# Side-chain substitutions in a minibinder against a nematode peptidase S26 protein

The target is a peptidase S26 domain-containing protein from Panagrolaimidae.

Target sequence: MPETVSWARTFTQKVVLRFLYIYSGCNVVSTYLGGVVFLSGDSMQPTIQGGDVVATRTFRPRVHKVEKGQIVCVKSPTDPGLLVCKRVAALEHERVGNVVIEGHSVNPRVAKGHVFLLGDNLDSSTDSRQYGPVPMGLIHSKVVFRVWPPHRIGWLNDSA

Starting binder: EEGELSEEQEAYFEKFFDFLKEFAKEESDNDDEVEYLEENKEEFKTEAKGFYNMLKAYDEAQQ

Backbone model:
Amino acid sequence: MPETVSWARTFTQKVVLRFLYIYSGCNVVSTYLGGVVFLSGDSMQPTIQGGDVVATRTFRPRVHKVEKGQIVCVKSPTDPGLLVCKRVAALEHERVGNVVIEGHSVNPRVAKGHVFLLGDNLDSSTDSRQYGPVPMGLIHSKVVFRVWPPHRIGWLNDSA
Amino acid sequence: EEGELSEEQEAYFEKFFDFLKEFAKEESDNDDEVEYLEENKEEFKTEAKGFYNMLKAYDEAQQ
């Protein structure tokens, strides 16, 4: 099953506009809370299930530091215009640990300015094991909170 | 059924509201936005009811 994230939902824009009225006095919230993302696919199961709606924090490189264990939305390196949601498994200059890439067990070092991304559902994720470490410039946002479904509302835990 | 928040909706909104306060506190070094949120909590609940119903309708349309 492809693990793509559908971002192009016009319904989302109308919701964001309504919330901005409430947030007129909340500069930090309105500036950094990027909105909601409707997720499809299985690549982050069990952490994020298809149909979950999550809130994201817009990534600001001068303010926010990318850390191992964070769940991030990145511009897909293989399908321009798509966002995909993956976990940061390794940072620049780190070795990933033993992973299988193109049928070979390797332990690559992540190049400067890059992160190595993995889906939590390794068997159903297309991630850095296929397309390599991802430039940090492709990071759009950090996934912080699940707002839907109601019975699973809560913080999406990093590597805690 | 309609009108006021159900117990489930109330619990949902409290968790969502707590997230907003914690996010505001984490992303700034002051309590001004947290205080703003607290002062406007009832207005937030009104808008959040609409948000909840929108997500529920979207979820039902996907099934």

All structures and binding outcomes here were predicted by computer, and none was measured.

## Helix 2 and the early turns of helix 1

Met54→Phe/Leu55→Met/Tyr58→Leu, near the end of the binder's helix 2, left predicted binding essentially unchanged. Phe54 kept methionine's contact with target Phe11 and exchanged target Val15 for Thr12. Met55 still touched target Phe38 and Trp148 but lost Val53, while Leu58 gave up tyrosine's contact with Phe38. This greasy patch seemed to accept different hydrophobic shapes. The starting design remained the parent, the best design so far and the basis for the next variant.

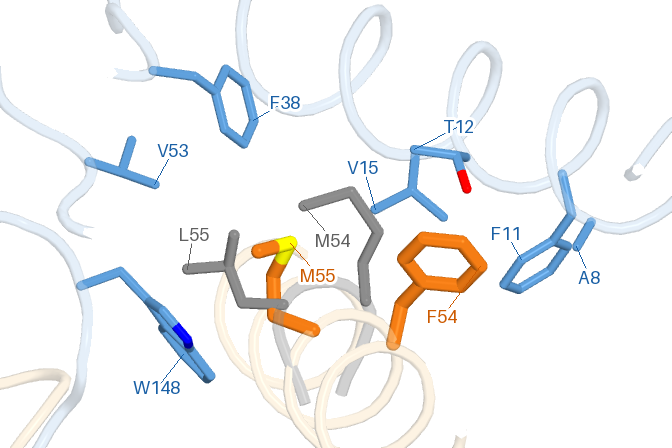
Leu55→Met and Met54→Phe near target Phe11, Val15, Phe38 and Trp148, with old side chains in gray, new ones in orange and target residues in blue. Here and below, any dashes link polar atoms that lie close in one sampled model; the discussion ignores those that don't recur across predictions.

With Tyr12→Ala/Leu20→Ala/Glu43→Phe, predicted binding was greatly reduced, and the binder could not be placed reliably. In helix 1, Tyr12 had hydrogen-bonded to the backbone of target Val147 and lain against Val147, Pro150 and Ile153, while Leu20 had met target Tyr23. Glu43, in helix 2, had only grazed the target. Trimming two interface side chains to methyl groups was the likely cause, though the substitutions could not be judged separately.

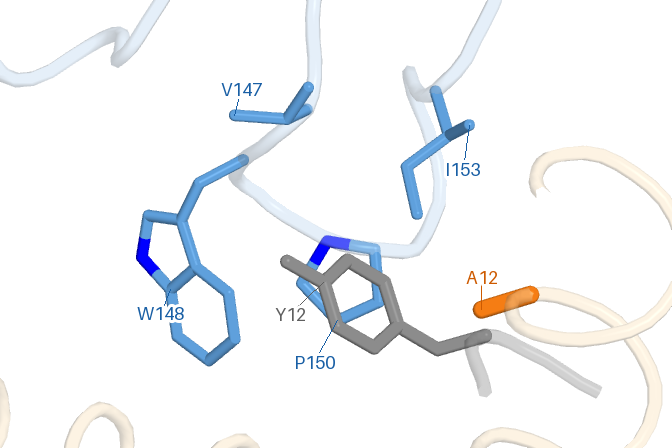
Tyr12→Ala beside target Val147, Trp148, Pro150 and Ile153.

Glu47→Phe, in the middle of helix 2, made no real difference to predicted binding. The glutamate had rested on target Ile22, whereas the ring only brushed it. A more hydrophobic residue probably offers little unless it points into a surface it can cover.

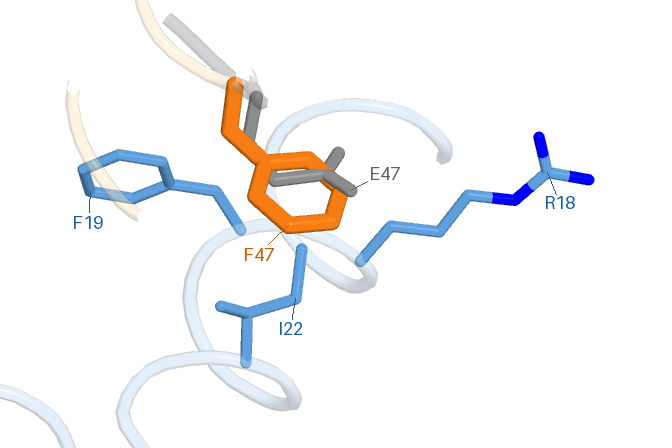
Glu47→Phe near target Arg18, Phe19 and Ile22.

Tyr12→Asn alone sharply reduced predicted binding and left no dependable pose. Asparagine can form hydrogen bonds, but it is probably too short to reach the backbone of target Val147, and it has no ring to lay against Pro150 and Ile153. This single substitution showed how heavily the modelled complex relied on position 12.

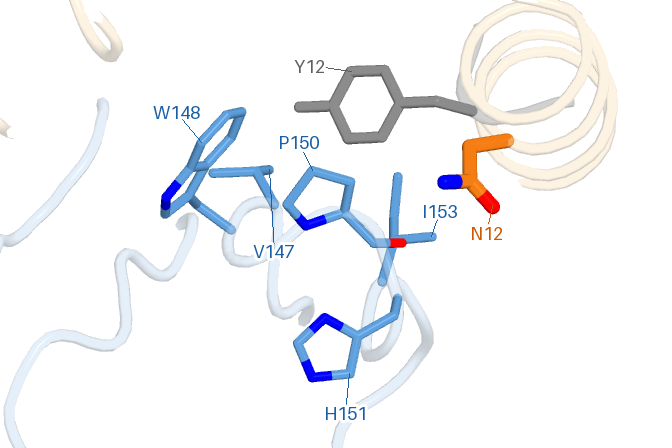
Tyr12→Asn, laid onto the parent's pose, with target Val147, Pro150, His151 and Ile153.

Predicted binding stayed about level with Glu26→Asn/Phe44→Leu/Met54→Ile. Position 26, late in helix 1, hardly reached target Trp155 in either form. In helix 2, Leu44 retained target Phe19 and Ile22 but lost Tyr23, and Ile54 retained target Phe11 but lost Val15. Somewhat less packing on this face appeared tolerable, and the parent stayed the same.

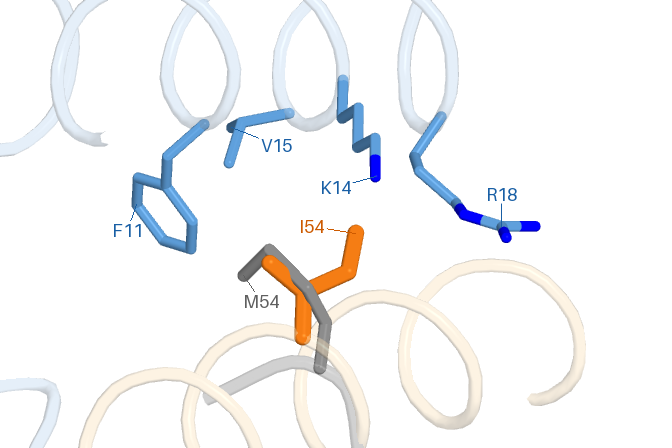
Met54→Ile among target Phe11, Lys14, Val15 and Arg18.

## The connecting loop and its flanking helices

Ser28→Ile/Tyr36→Met/Lys56→Ile reduced predicted binding. Ile28, in the loop between the helices, extended serine's contact with target Val28 to Val29 and Tyr32, and Ile56 stayed on target Trp148. Met36, however, kept only target Cys26, losing tyrosine's contact with Gly25 and its hydrogen bond to the Ile22 backbone. That bond had also vanished in variants with unchanged predicted binding, so it was an unconvincing explanation by itself. Crowding by the branched loop residue may have contributed, since neighbouring Glu27 lost its contacts with target Val28 and His64.

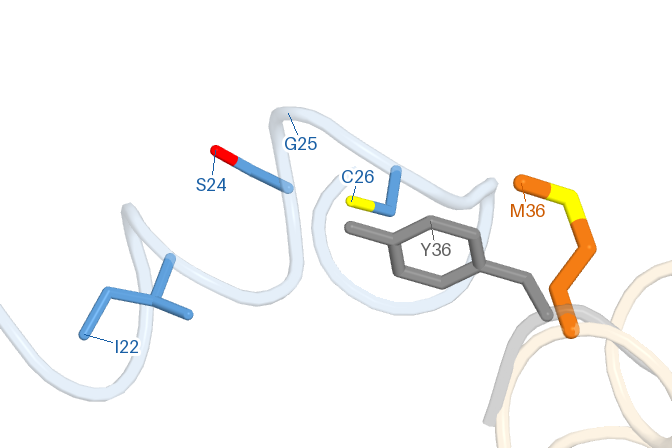
Tyr36→Met beside target Ile22, Ser24, Gly25 and Cys26.

The variant Phe23→Tyr/Ala48→Leu/Tyr52→Val showed greatly reduced predicted binding, with no trustworthy pose. Phe23, in helix 1, had nestled among target Val29, Tyr32, Leu33 and Arg57, where an added hydroxyl might be hard to bury. In helix 2, Tyr52 had covered target Trp148 and Pro150, which valine would struggle to reach. Ala48 had made no lasting target contact, but enlarging it could have disturbed the binder's own fold. Any of these might have been responsible.

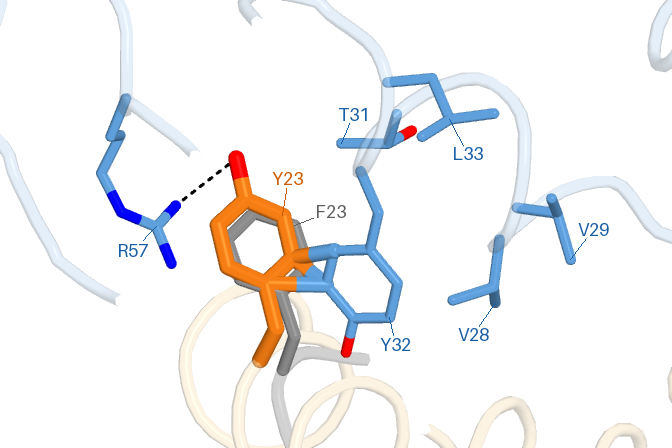
Phe23→Tyr among target Val29, Tyr32, Leu33 and Arg57.

Predicted binding was reduced by Phe23→Asp/Ser28→His/Asp59→Tyr. Asp23 formed a salt bridge with target Arg57 but surrendered the ring's hydrophobic packing. His28 touched target Tyr32 instead of Val28. Tyr59, at the end of helix 2, remained against target Trp148 without aspartate's hydrogen bond. The new charge pair apparently did not repay the combined losses.

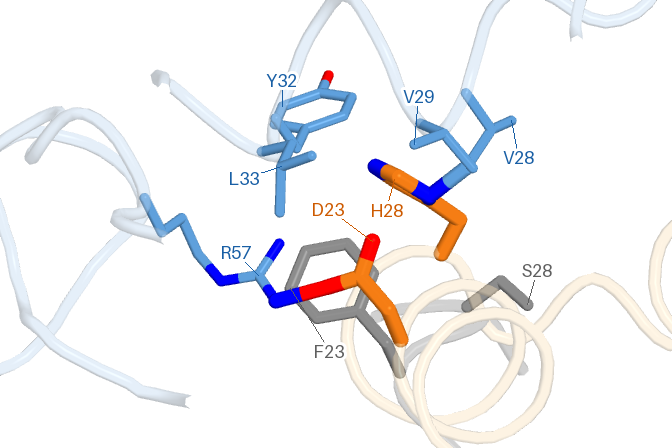
Phe23→Asp and Ser28→His near target Val28, Val29, Tyr32, Leu33 and Arg57.

Leu55→Ala left predicted binding much as it was. Leucine had touched target Phe38, Val53 and Trp148, while alanine kept Trp148 and met Phe11. Although well surrounded, the leucine side chain seemed dispensable, a reminder that touching the target need not mean contributing much. The starting design was still the parent.

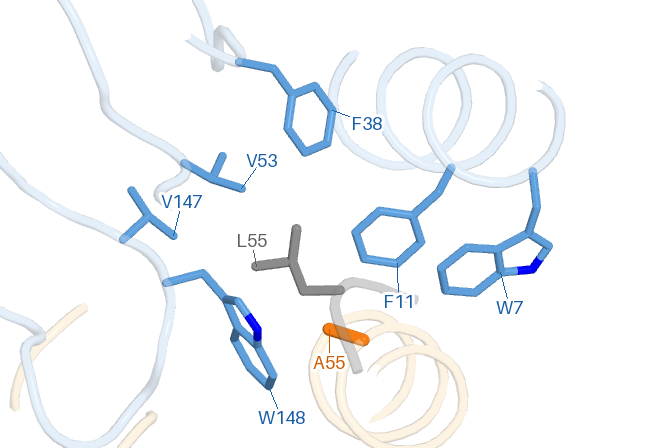
Leu55→Ala near target Phe11, Phe38, Val53 and Trp148.

Glu22→Gln/Ser28→Gly/Tyr58→Arg improved predicted binding. Gln22, in helix 1, stayed against target Trp155 while shedding a negative charge. Gly28 largely withdrew from target Val28 and may have let the loop turn more easily. Arg58 preserved the contact with target Phe38 and added a hydrogen bond to the backbone of target Gly51, as its long stem and polar tip allow. No substitution could be credited individually, and all three were carried forward in the new parent.

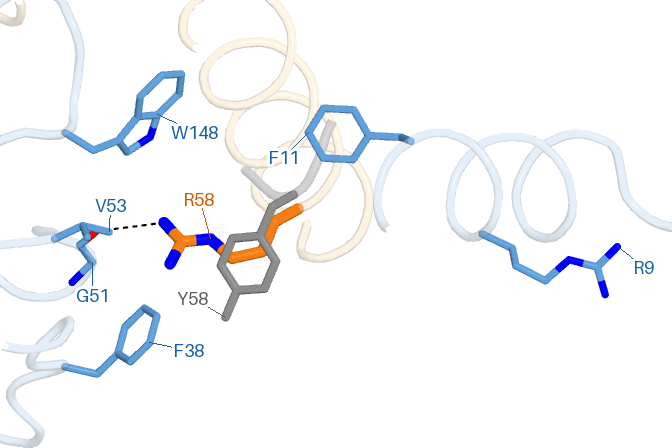
Tyr58→Arg near target Phe38, Gly51, Val53 and Trp148.

## Along both helices

Met54→Phe, made alone on this parent, left predicted binding practically unchanged. Methionine here touched target Phe11, and the ring added Val15. As with the earlier variants at this position, exchanging one hydrophobic side chain for another seemed to matter little, and methionine was kept.

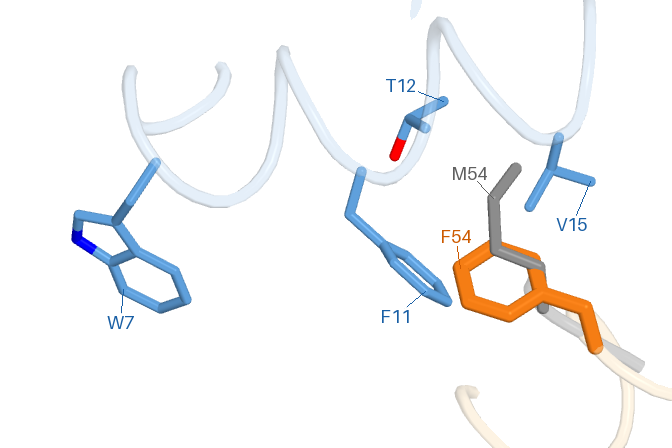
Met54→Phe beside target Trp7, Phe11, Thr12 and Val15.

Phe19→Trp/Leu37→Trp/Leu55→Trp brought a large reduction in predicted binding, and no credible pose emerged. The binder's Phe19, in helix 1, had been enclosed by target Leu33, Ala55, Val144, Phe145 and Trp155. In helix 2, Leu37 had met target Cys26, and Leu55 had met Trp148. Overfilling the pocket around position 19 was a plausible cause, but either of the other bulky indoles could also have clashed.

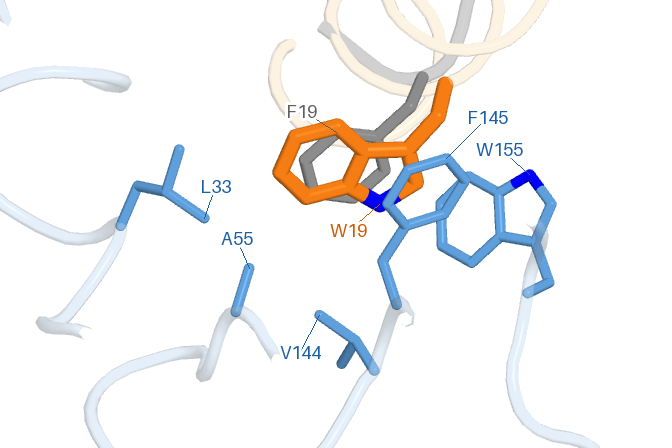
Phe19→Trp, laid onto the parent's pose, among target Leu33, Ala55, Val144, Phe145 and Trp155.

Under Gly28→Asp/Gly50→Ala/Asn53→Tyr, predicted binding held roughly steady. Ala50, in helix 2, picked up target Arg18, which glycine had not reached. Asp28 made no persistent target contact, and neither did asparagine or tyrosine at 53. These positions appeared peripheral, and glycine was evidently not essential in the loop. The parent was retained.

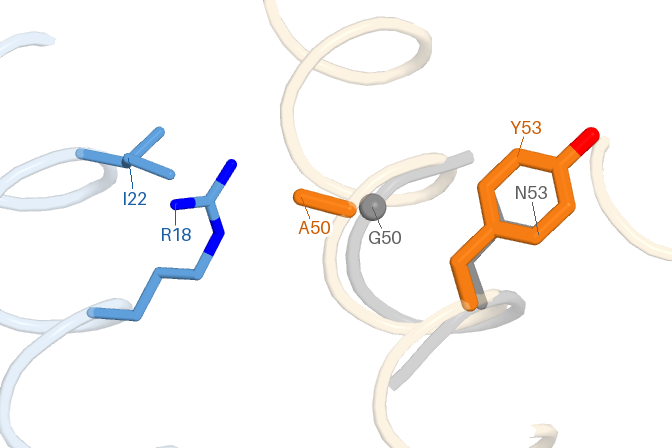
Gly50→Ala and Asn53→Tyr near target Arg18 and Ile22, with the parent laid onto the new pose.

For Gln22→Phe/Leu37→Trp/Lys56→Trp, predicted binding was strongly reduced. Phe22 still met target Trp155, and Trp56 added target Pro150 to lysine's contact with Trp148. But Trp37 left target Cys26 and only skimmed Leu17, and the whole binder shifted. Its Phe19 lost target Val144, and its Phe23 lost target Val29. Both variants containing Trp37 fared badly, which cast suspicion on that residue without isolating it.

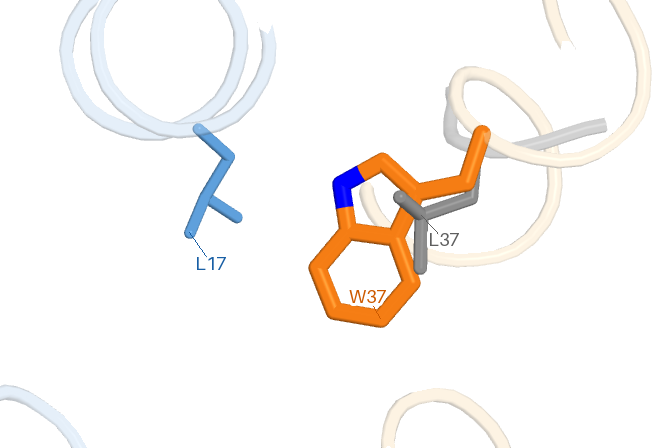
Leu37→Trp and target Leu17, with the parent laid onto the new pose.

## Around the target's C-terminal segment and Phe38

Tyr12→Trp improved predicted binding. Tryptophan kept the hydrogen bond to the backbone of target Val147 and the packing against Val147, Pro150 and Ile153, though not the contact tyrosine made with Trp148 in this parent. Nearby, the binder's Glu8 gained target Pro150. An indole offers a hydrogen-bond donor on a broader ring, so it may have covered this surface better, which would also fit the poor predictions with alanine and asparagine. This variant became the parent, although its Arg58 no longer bonded to target Gly51.

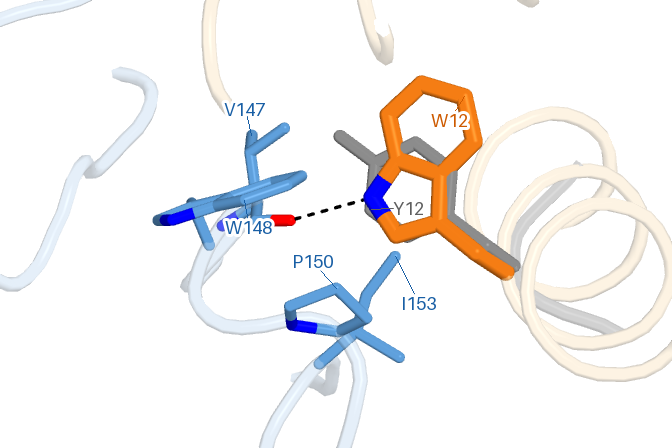
Tyr12→Trp beside target Val147, Trp148, Pro150 and Ile153.

Arg58→Thr had no appreciable effect on predicted binding. Arginine had rested on target Phe38, while the shorter threonine made no stable contact. Arg58 therefore seemed to contribute little in this parent, though it was retained.

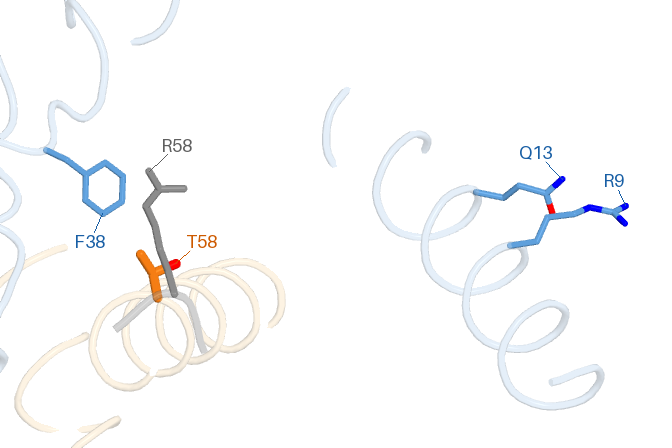
Arg58→Thr near target Arg9, Gln13 and Phe38.

Gln22→Arg reduced predicted binding. Both side chains lay against target Trp155, and the variant even gained a salt bridge between the binder's Glu26 and target Arg57. The contacts did not explain the decline. A positive charge may be unwelcome on this side of the interface, where the target presents Arg57 and Arg60. Glutamine was kept.

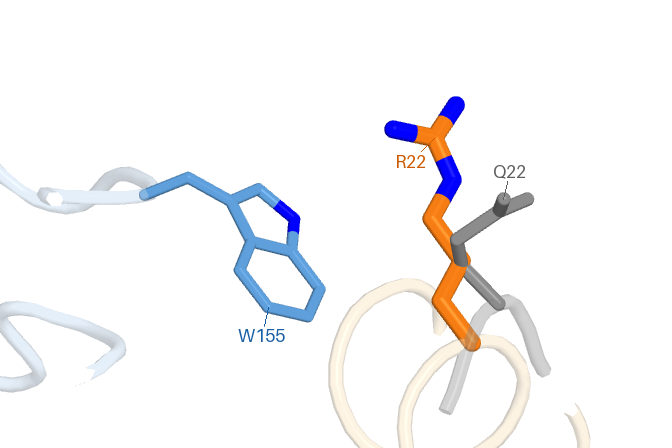
Gln22→Arg beside target Trp155.

## What this target wants from a binder

The best design carried Tyr12→Trp/Glu22→Gln/Ser28→Gly/Tyr58→Arg. Its predicted binding was greatly improved over the start, and its interface was modelled with confidence.

Final binder: EEGELSEEQEAWFEKFFDFLKQFAKEEGDNDDEVEYLEENKEEFKTEAKGFYNMLKARDEAQQ

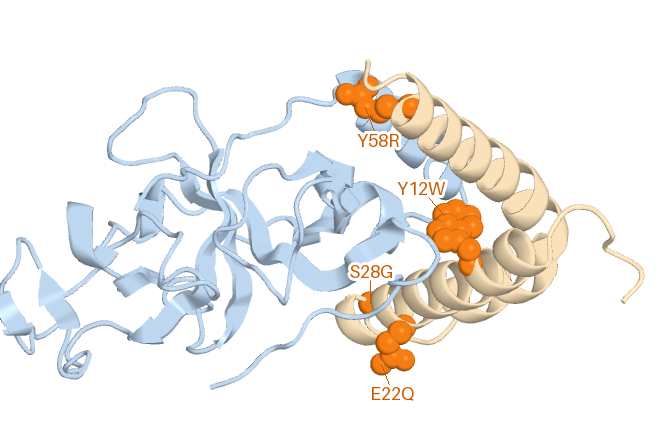
The whole final complex, with the target in pale blue, the binder in pale orange and side chains that differ from the start as orange spheres.

The predictions most clearly favored a large aromatic hydrogen-bond donor at binder position 12, tryptophan over tyrosine, facing target Val147, Pro150 and Ile153. They also supported keeping Phe19 in the pocket around target Leu33 and Phe145, Phe23 against target Val29 and Tyr32, and Tyr52 and Asp59 on target Trp148, although these were changed only in combinations. Two acidic binder residues, never varied, held polar contacts in the final model: Glu27 paired with target Arg57 and Arg60, and Glu33 hydrogen-bonded to the backbone of target Asn27, Val28 and Val29.

Neutral glutamine was preferred to arginine at binder position 22, while positions 47, 54, 55 and 58 tolerated several side chains. The predictions argued against small residues at 12 and against adding several bulky aromatics at once, particularly in sets that included tryptophan at 37.